# Mutations at the interface of a nanobody and a Flavobacterium DUF7793 protein

The nanobody covered a largely hydrophobic helical face of its target, a DUF7793 domain-containing protein from Flavobacterium, along with an adjoining polar stretch of loop and helix. All structures, and all judgements of whether binding rose, fell or held, were computed rather than measured.

Target sequence: MTELENEFIRFWIVDGILYSKFKREVNFDLDIIKKLIETRHAISNNVNQYWCYDVKEANEFPKECRDYADIHGQDFLFACALVINSHIQKFLFNTFLKLKKSKIPFQAFTDNEKAMEWLMEIKAKNES

Starting nanobody: EVQLVESGGGLVQAGGSLRLSCVASGIDIEDNFVAWYRQPPGNERDWVATIILDVEFYADSVKGRFTVSRDNAKNTLYLQMNSLEPEDTATYYCWDLWDSIWGQGTLVTVSS

Predicted structure:
């Protein structure tokens, strides 16, 4: 399975990288984050992924969703590149991720191409 | 509904001080990233200061002059601005990373 979508997000796999894009603007609640994680796990099919996670259409990410994602959202991942709107958000996000010490390599980018390059670099190291 | 309301802006002479407040509702400021940004006239918004996981961070242009702090009981983020310069003239915003929400802003004008 190389493509899967639900009512609000599409996932697909190209060259060993998992991509996603929201189909519309999304304000997270507990039901949405559970469905997002469930759908990502389904396309992953018990194989760890390098995820290019475009969140430009996601607006609100409340604490209960953050707590759920901290527990359940990092399964089946080797790394995650978060693609966001601005360089200032990139700085704050990357500072937070560094302080939080996430379980996997996790980094924010404002450029899809740089996010992909970073993931491919990690993939090459892991597979060499 | 998450809301951020800035206040405390005004006209001040160079060398003076102002304290800005950002009052949050709909979130607990302790659990969220709320940061100070500023938009000088005719320019993009620039990051100023924030508290991330109880650690204070500052833009180089304001280090030693500005202090960010918060009062969790009042659900308020503060920016104490000292030794103000005309270059500090801007609309000051607070912004919540996790909810991607801006306040309406408070204007600070520093006259020479």
């Amino acid at each position: 399975m190389t493509e899967l979508e639900n009512e609000f997000i599409r996932f697909w796999i190209v060259d060993g990288i998992l991509y996603s894009k929201f189909k519309r603007e999304v304000n997270f609640d507990l039901d949405i984050i559970k469905k997002l994680i469930e759908t990502r796990h389904a396309i992953s099919n018990n194989v760890n992924q390098y995820w290019c996670y475009d969140v430009k259409e996601a607006n609100e990410f409340p604490k209960e969703c953050r707590d759920y994602a901290d527990i359940h959202g990092q399964d089946f991942l080797f790394a995650c590149a978060l693609v966001i709107n601005s360089h200032i958000q990139k700085f704050l996000f990357n500072t937070f991720l560094k302080l939080k010490k996430s379980k996997i390599p996790f980094q924010a980018f404002t450029d899809n191409e740089k996010a992909m390059e970073w993931l491919m670099e990690i993939k090459a190291k892991n597979e060499s | 509904e998450v809301q951020l309301v800035e206040s405390g802006g005004g006209l001040v002479q160079a060398g003076g001080s102002l304290r800005l407040s950002c009052v949050a509702s709909g979130i607990d400021i302790e659990d969220n990233f709320v940061a100070w940004y500023r938009q000088p006239p005719g320019n993009e918004r620039d990051w100023v200061a924030t508290i991330i996981l109880d650690v204070e961070f500052y833009a180089d242009s304001v280090k030693g002059r500005f202090t960010v702090s918060r009062d969790n009981a009042k659900n308020t983020l503060y920016l104490q601005m000292n030794s103000l310069e005309p270059e500090d003239t801007a609309t000051y915003y607070c912004w919540d990373l996790w909810d991607s929400i801006w306040g309406q802003g408070t204007l600070v004008t520093v006259s020479s």

Residues are numbered sequentially along each chain, without an antibody numbering scheme. The hydrophobic face comprised target Ile88, Phe91, Leu92, Phe93, Phe96 and Leu99, interspersed with Gln89 and Thr95. Target Glu60, Phe61, Lys63 and Arg66 lay alongside. Each variant was made from, and compared with, the best design so far, termed the current lead.

## 1. Leu53→Ser and Ser100→Asn

Predicted affinity for the Leu53→Ser, Ser100→Asn variant went down, and no reliable binding pose emerged. In CDR2, Leu53 had packed against target Phe96 and Leu99, whereas Ser100 in CDR3 only grazed target Asn59. A small polar serine would cover that hydrophobic patch poorly, a plausible cause of the decline, although the mutations were not separated.

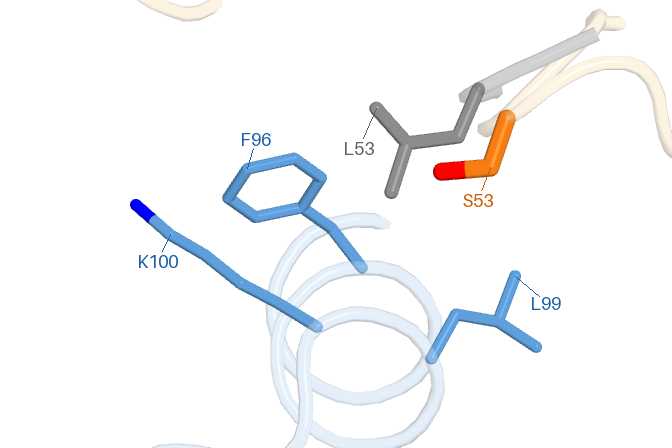
Leu53→Ser near target Phe96, Leu99 and Lys100, with the old side chain gray, the new one orange and target residues blue. Each close-up shows one of several predicted models, with close polar atoms joined by dashes; the description keeps to bonds found in a majority of the models.

## 2. Leu53→Phe and Asp99→Thr

The computed verdict on Leu53→Phe with Asp99→Thr was improved binding. Phe53 kept the contacts with target Phe96 and Leu99, offering them a broader, aromatic surface. In CDR3, Asp99 had lain against the like-charged target Glu60, while neutral Thr99 only brushed Glu60 and Asn59. Better packing, relief of repulsion or both may have contributed. The variant became the current lead.

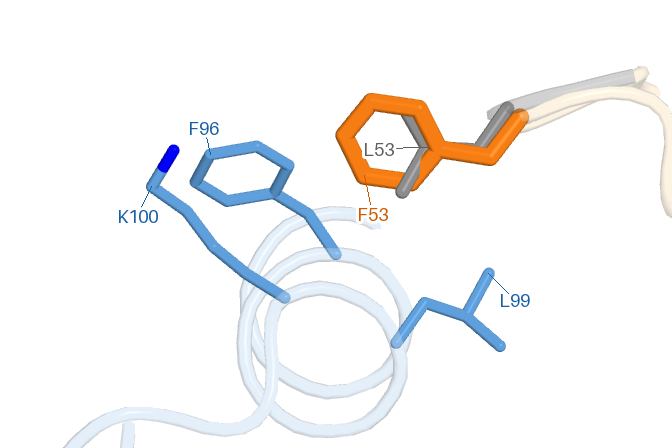
Leu53→Phe beside target Phe96, Leu99 and Lys100.

## 3. Ala35→Phe and Trp98→Gln

Next to the current lead, the Ala35→Phe, Trp98→Gln variant was predicted to bind far worse, and it could not be placed with confidence. Trp98 of CDR3 had contacted target Phe61, Arg66, Phe93 and Phe96 and formed a backbone-to-backbone hydrogen bond with Phe61. Glutamine could hardly replace the indole among these aromatic rings. Phenylalanine may also have crowded CDR1 position 35, where alanine had just reached target Leu92.

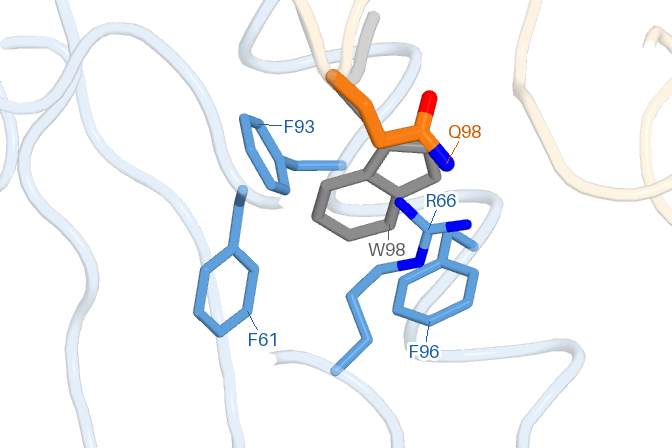
Trp98→Gln, with the variant laid onto the earlier design's pose, among target Phe61, Arg66, Phe93 and Phe96.

## 4. Asn32→Tyr and Phe33→Ile

With Asn32→Tyr and Phe33→Ile introduced into CDR1, predicted affinity rose sharply. Asn32 had only skimmed target Arg66 in the current lead, whereas Tyr32 hydrogen-bonded to the backbone of target Lys63. Ile33 preserved the packing on target Phe96.

Elsewhere, binder Phe53 gained contact with target Lys100, binder Ser100 hydrogen-bonded to target Gln89, and binder Trp102 met target Ile88. The pair may have seated the whole nanobody better, though neither mutation could be credited alone. Both were carried forward.

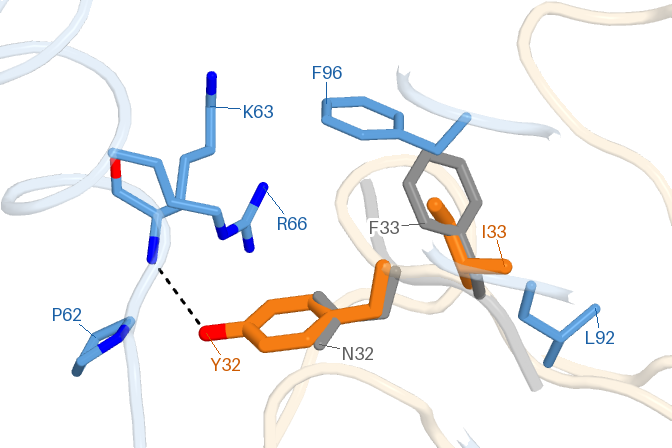
Asn32→Tyr and Phe33→Ile with target Pro62, Lys63, Arg66, Leu92 and Phe96.

## 5. Ser100→Lys

Ser100→Lys, when placed in the current lead, left predicted binding about where it was. The serine's hydrogen bond to target Gln89 gave way to one with the backbone of target Ala58, plus packing on target Asn59. One polar contact apparently substituted for another, and the mutation was not kept.

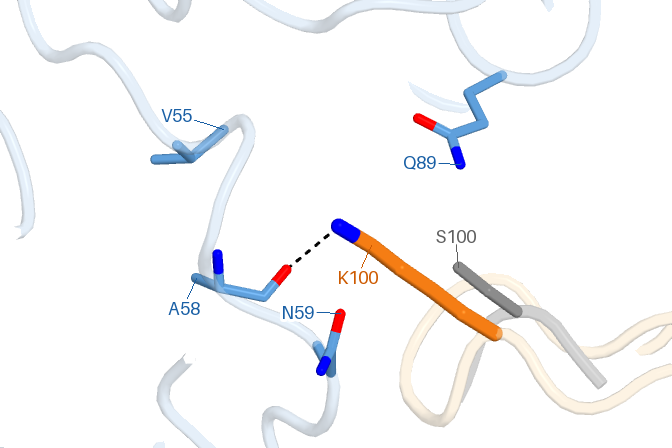
Ser100→Lys near target Val55, Ala58, Asn59 and Gln89.

## 6. Tyr32→Leu and Phe53→Leu

Against the target, the Tyr32→Leu, Phe53→Leu form was predicted to perform worse than the current lead. Leu32 lost the hydrogen bond to target Lys63 and made no stable contact. Leu53 still packed on target Phe96 and Leu99 but no longer on Lys100. Binder Val55 gained contact with target Leu99, which seemingly did not compensate for shortening both aromatic side chains.

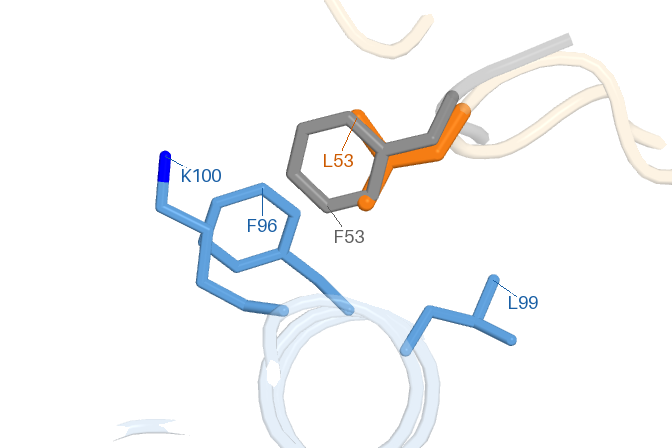
Phe53→Leu beside target Phe96, Leu99 and Lys100.

## 7. Tyr32→Leu and Thr99→Lys

Predicted affinity for the Tyr32→Leu, Thr99→Lys variant dropped steeply. Binder Lys99 formed a salt bridge with target Glu60, which threonine had scarcely touched, and binder Ser100 hydrogen-bonded to the backbone of target Asn59. However, Leu32 again lacked the bond to target Lys63, and framework residues Tyr37 and Trp47 lost their packing on target Leu92. An exposed salt bridge was probably a poor exchange for these contacts, although the lysine's own effect was not isolated.

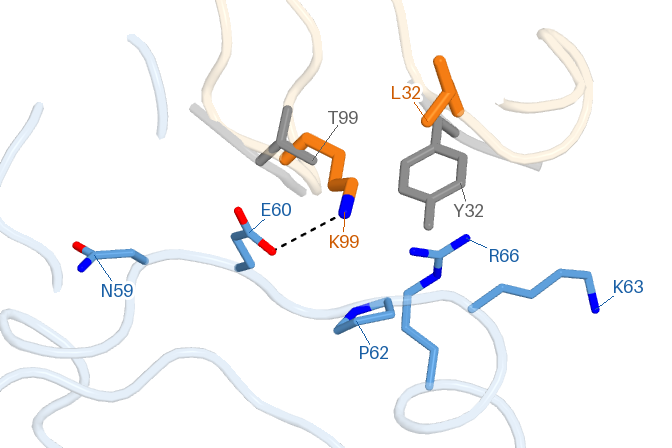
Thr99→Lys and Tyr32→Leu with target Asn59, Glu60, Pro62, Lys63 and Arg66.

## 8. Ile52→Leu and Phe53→Trp

For Ile52→Leu with Phe53→Trp, the computed verdict was reduced binding. Both CDR2 positions kept their partners: target Thr95, Phe96 and Leu99 for residue 52, and target Phe96, Leu99 and Lys100 for residue 53. Framework Trp47, however, lost contact with target Leu92. Altered branching or the larger ring may have shifted the nanobody on the helix.

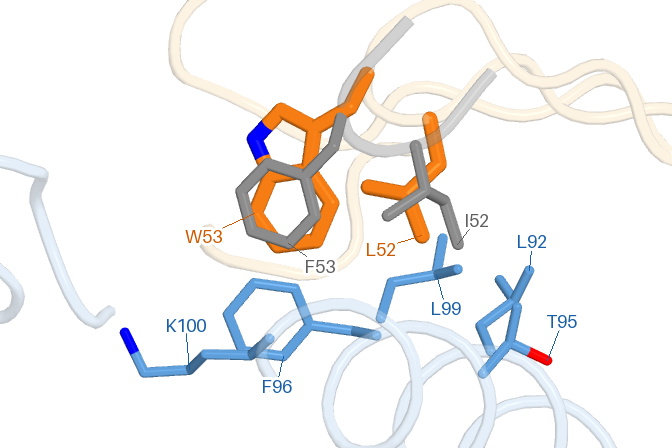
Ile52→Leu and Phe53→Trp with target Leu92, Thr95, Phe96, Leu99 and Lys100.

## 9. Asp31→Tyr

The Asp31→Tyr variant was predicted to bind about as well as the current lead. Like aspartate, tyrosine at this CDR1 position packed on target Lys63 and hydrogen-bonded through its backbone to target Arg66. The negative charge thus appeared dispensable despite these basic neighbours, perhaps because the hydrogen bond used the main chain. Asp31 was retained.

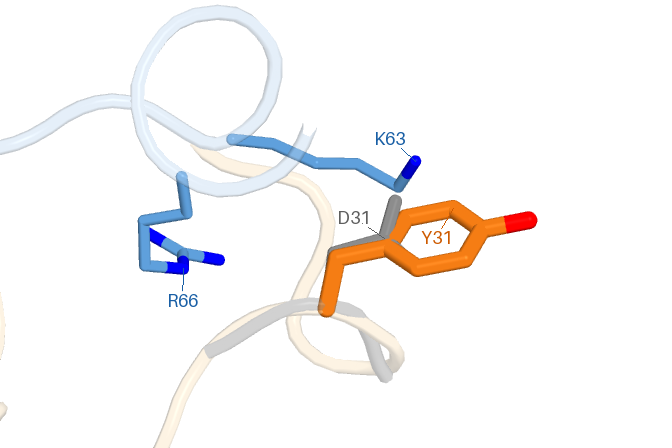
Asp31→Tyr beside target Lys63 and Arg66.

## 10. Thr50→Ile

With Thr50→Ile introduced into CDR2, modelled affinity fell sharply. Isoleucine packed on target Leu92 as threonine had, and binder Tyr32 gained contact with target Pro62. Yet binder Leu97 lost its packing on Leu92, and binder Trp102 came away from target Ile88. Although hydrophobic like its partner, the larger side chain may have wedged neighbouring residues off the helix.

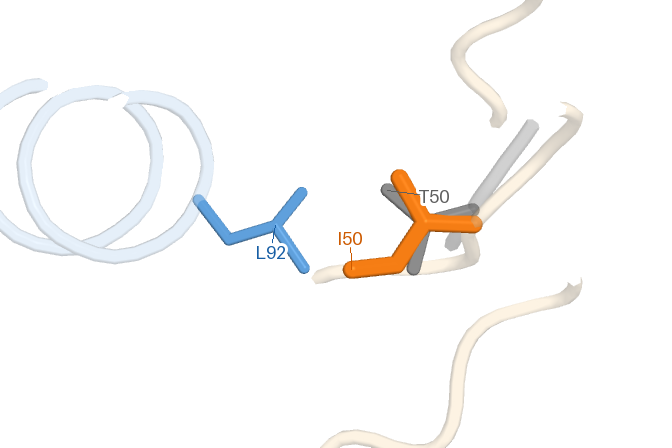
Thr50→Ile beside target Leu92.

## 11. Thr50→Ile and Phe57→Leu

Thr50→Ile and Phe57→Leu together shifted predicted binding unfavorably. Ile50 again contacted target Leu92. In CDR2, Phe57 had packed on target Thr95 and Leu99, which leucine only grazed. The decline was smaller than with Thr50→Ile alone, suggesting that the smaller residue at 57 offset part of the cost.

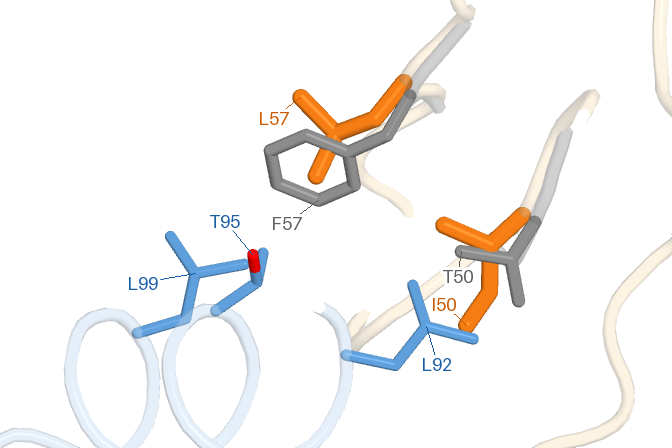
Phe57→Leu and Thr50→Ile with target Leu92, Thr95 and Leu99.

## 12. Asp31→Gln and Ala35→Leu

The Asp31→Gln, Ala35→Leu form was predicted to perform far worse than the current lead and yielded no dependable pose. Asp31 had contacted target Lys63 and Arg66, while Ala35 lay just within reach of target Leu92. Because position 31 had tolerated tyrosine, crowding at 35 seemed the likelier cause. This agreed with variant 3, but neither variant changed Ala35 alone.

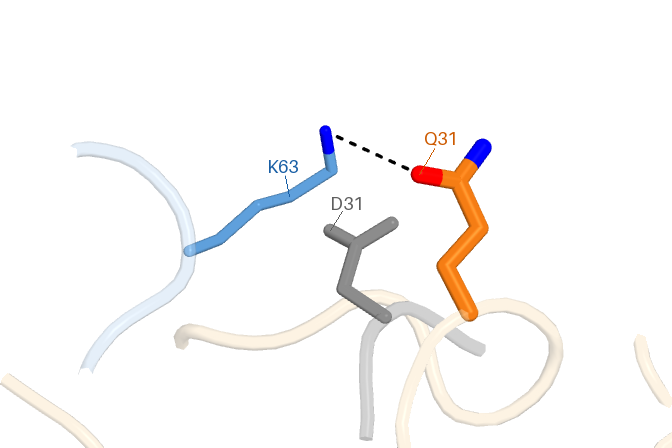
Asp31→Gln near target Lys63.

## 13. Phe57→Ile

Predicted affinity for the Phe57→Ile variant went up. Isoleucine made only glancing contact with target Thr95 and Leu99, where phenylalanine had packed, so the contacts did not explain the gain. A smaller side chain may have let CDR2 settle more comfortably. This variant became the current lead.

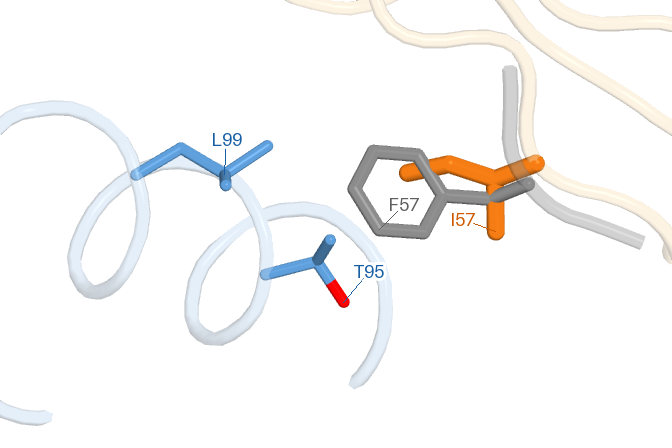
Phe57→Ile beside target Thr95 and Leu99.

## 14. Ser100→Leu

The computed verdict on Ser100→Leu was essentially unchanged binding. Leucine gave up the hydrogen bond to target Gln89 and rested against target Asn59. That bond therefore seemed either modest in value or readily replaced. Serine was retained.

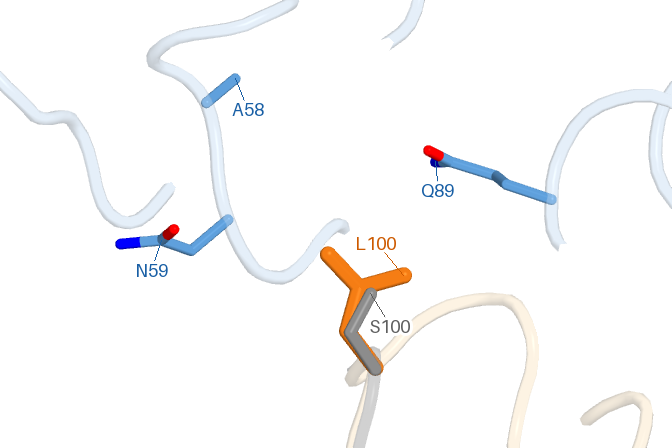
Ser100→Leu near target Ala58, Asn59 and Gln89.

## 15. Ser100→Lys

Compared with the current lead, now carrying Ile57, the Ser100→Lys variant was predicted to bind about equally well. As in variant 5, lysine traded the bond to target Gln89 for one to the backbone of target Ala58 and packed on target Asn59. The position appeared permissive in both backgrounds, and the lead was unchanged.

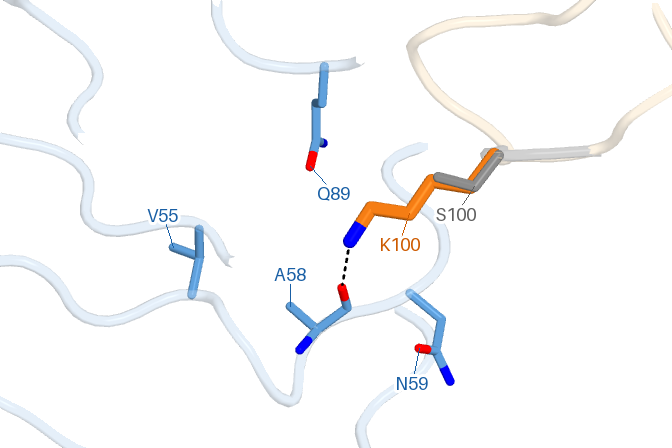
Ser100→Lys with target Val55, Ala58, Asn59 and Gln89.

## 16. Ile57→Leu and Leu97→Phe

With Ile57→Leu and Leu97→Phe introduced, predicted affinity held roughly steady. Leu57 packed on target Phe91 and Thr95, where isoleucine had grazed Thr95 and Leu99. In CDR3, Phe97 kept contact with target Phe93 but exchanged Leu92 for Gln89.

Binder Trp47, Ile52 and Val55 gained contacts with target Ile88, Leu92 and Leu99, respectively, while binder Tyr37 lost Ile88 and binder Trp95 lost Leu92. Packing seemed redistributed without net benefit, and neither mutation was kept.

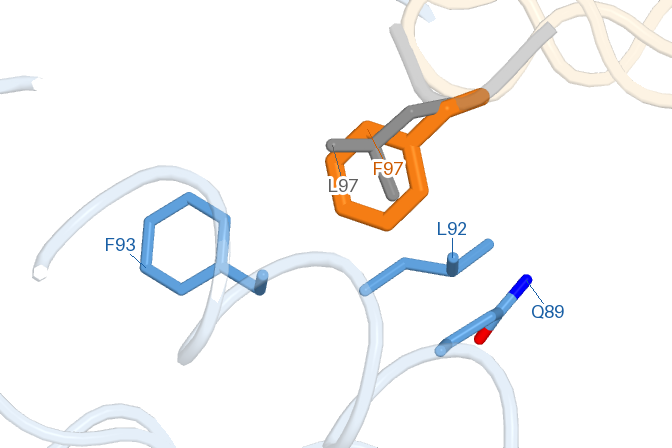
Leu97→Phe beside target Gln89, Leu92 and Phe93.

## 17. Tyr32→Asp and Trp98→Thr

Tyr32→Asp and Trp98→Thr, when placed in the current lead, greatly weakened predicted binding and left the pose uncertain. The pair removed both the tyrosine that bonded to target Lys63 and the indole that spanned target Phe61, Arg66, Phe93 and Phe96. Short polar side chains probably could supply neither the reach nor the surface, though their separate costs were unknown.

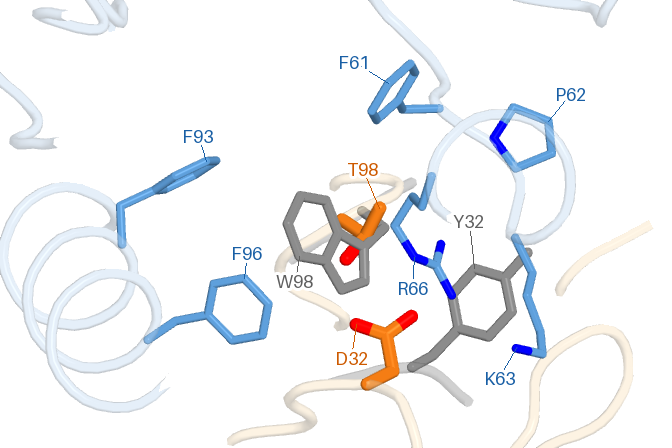
Trp98→Thr and Tyr32→Asp with target Phe61, Pro62, Lys63, Arg66, Phe93 and Phe96.

## 18. Ile57→Leu

The Ile57→Leu form performed on a par with the current lead in the prediction. Both isomers lightly touched target Thr95 and Leu99, and binder Trp95 gained contact with target Ile88. Branching appeared to matter little here, and isoleucine was retained.

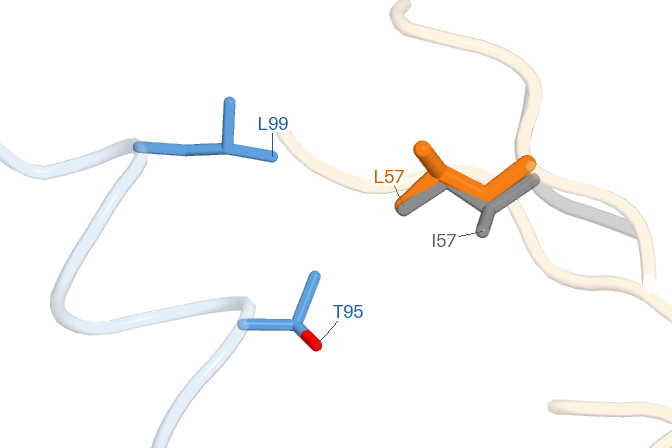
Ile57→Leu beside target Thr95 and Leu99.

## 19. Val55→Lys and Ile57→Leu

Predicted affinity for the Val55→Lys, Ile57→Leu variant stayed about the same. In CDR2, Lys55 skimmed target Leu99 just as valine had, and Leu57 remained in marginal contact with target Thr95 and Leu99. Position 55 was probably exposed enough to accommodate a charge. Neither mutation was adopted.

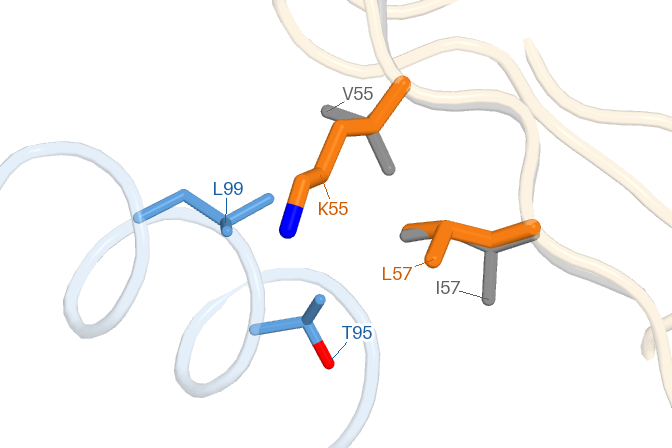
Ile57→Leu and Val55→Lys near target Thr95 and Leu99.

## The final design and what the target favored

Variant 13 was the best overall, carrying Asn32→Tyr, Phe33→Ile, Leu53→Phe, Phe57→Ile and Asp99→Thr. It was predicted to bind far better than the starting nanobody, with a confidently modelled interface.

Final nanobody: EVQLVESGGGLVQAGGSLRLSCVASGIDIEDYIVAWYRQPPGNERDWVATIIFDVEIYADSVKGRFTVSRDNAKNTLYLQMNSLEPEDTATYYCWDLWTSIWGQGTLVTVSS

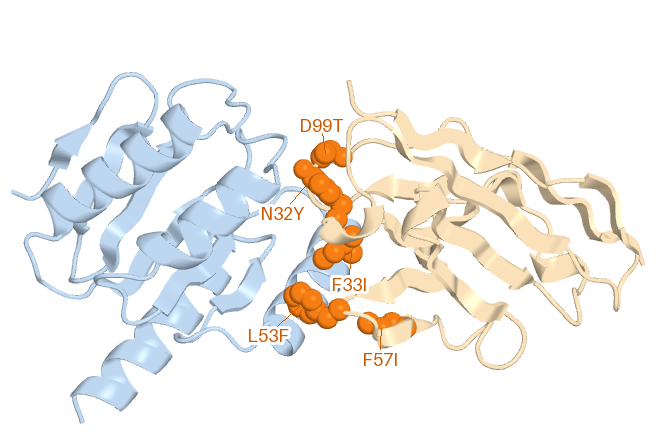
The final complex, with the target pale blue, the binder pale orange and side chains that differ from the start as orange spheres.

The predictions favored close hydrophobic coverage of the helical face. Binder Tyr37, Trp47, Trp95 and Leu97 surrounded target Leu92, while binder Ile33, Ile52 and Phe53 covered target Phe96, with the latter two extending to Leu99. The large aromatic Trp98 linked this face to target Phe61 and Arg66, and Tyr32 reached the backbone of target Lys63. Every variant replacing Trp98 or Tyr32 fared worse, though always with a second mutation present.

Size appeared as important as hydrophobicity. The predictions favored threonine over isoleucine at binder position 50 and a medium aliphatic residue over phenylalanine at 57. Evidence from paired mutations also supported alanine at 35, phenylalanine at 53 and neutral threonine at 99, opposite target Glu60. Binder positions 31, 55 and 100 accepted some quite different side chains without predicted gain. The changes to avoid were added bulk at 35 or 50, loss of the aromatic residues at 32 or 98, and new peripheral contacts made at the expense of packing around target Leu92.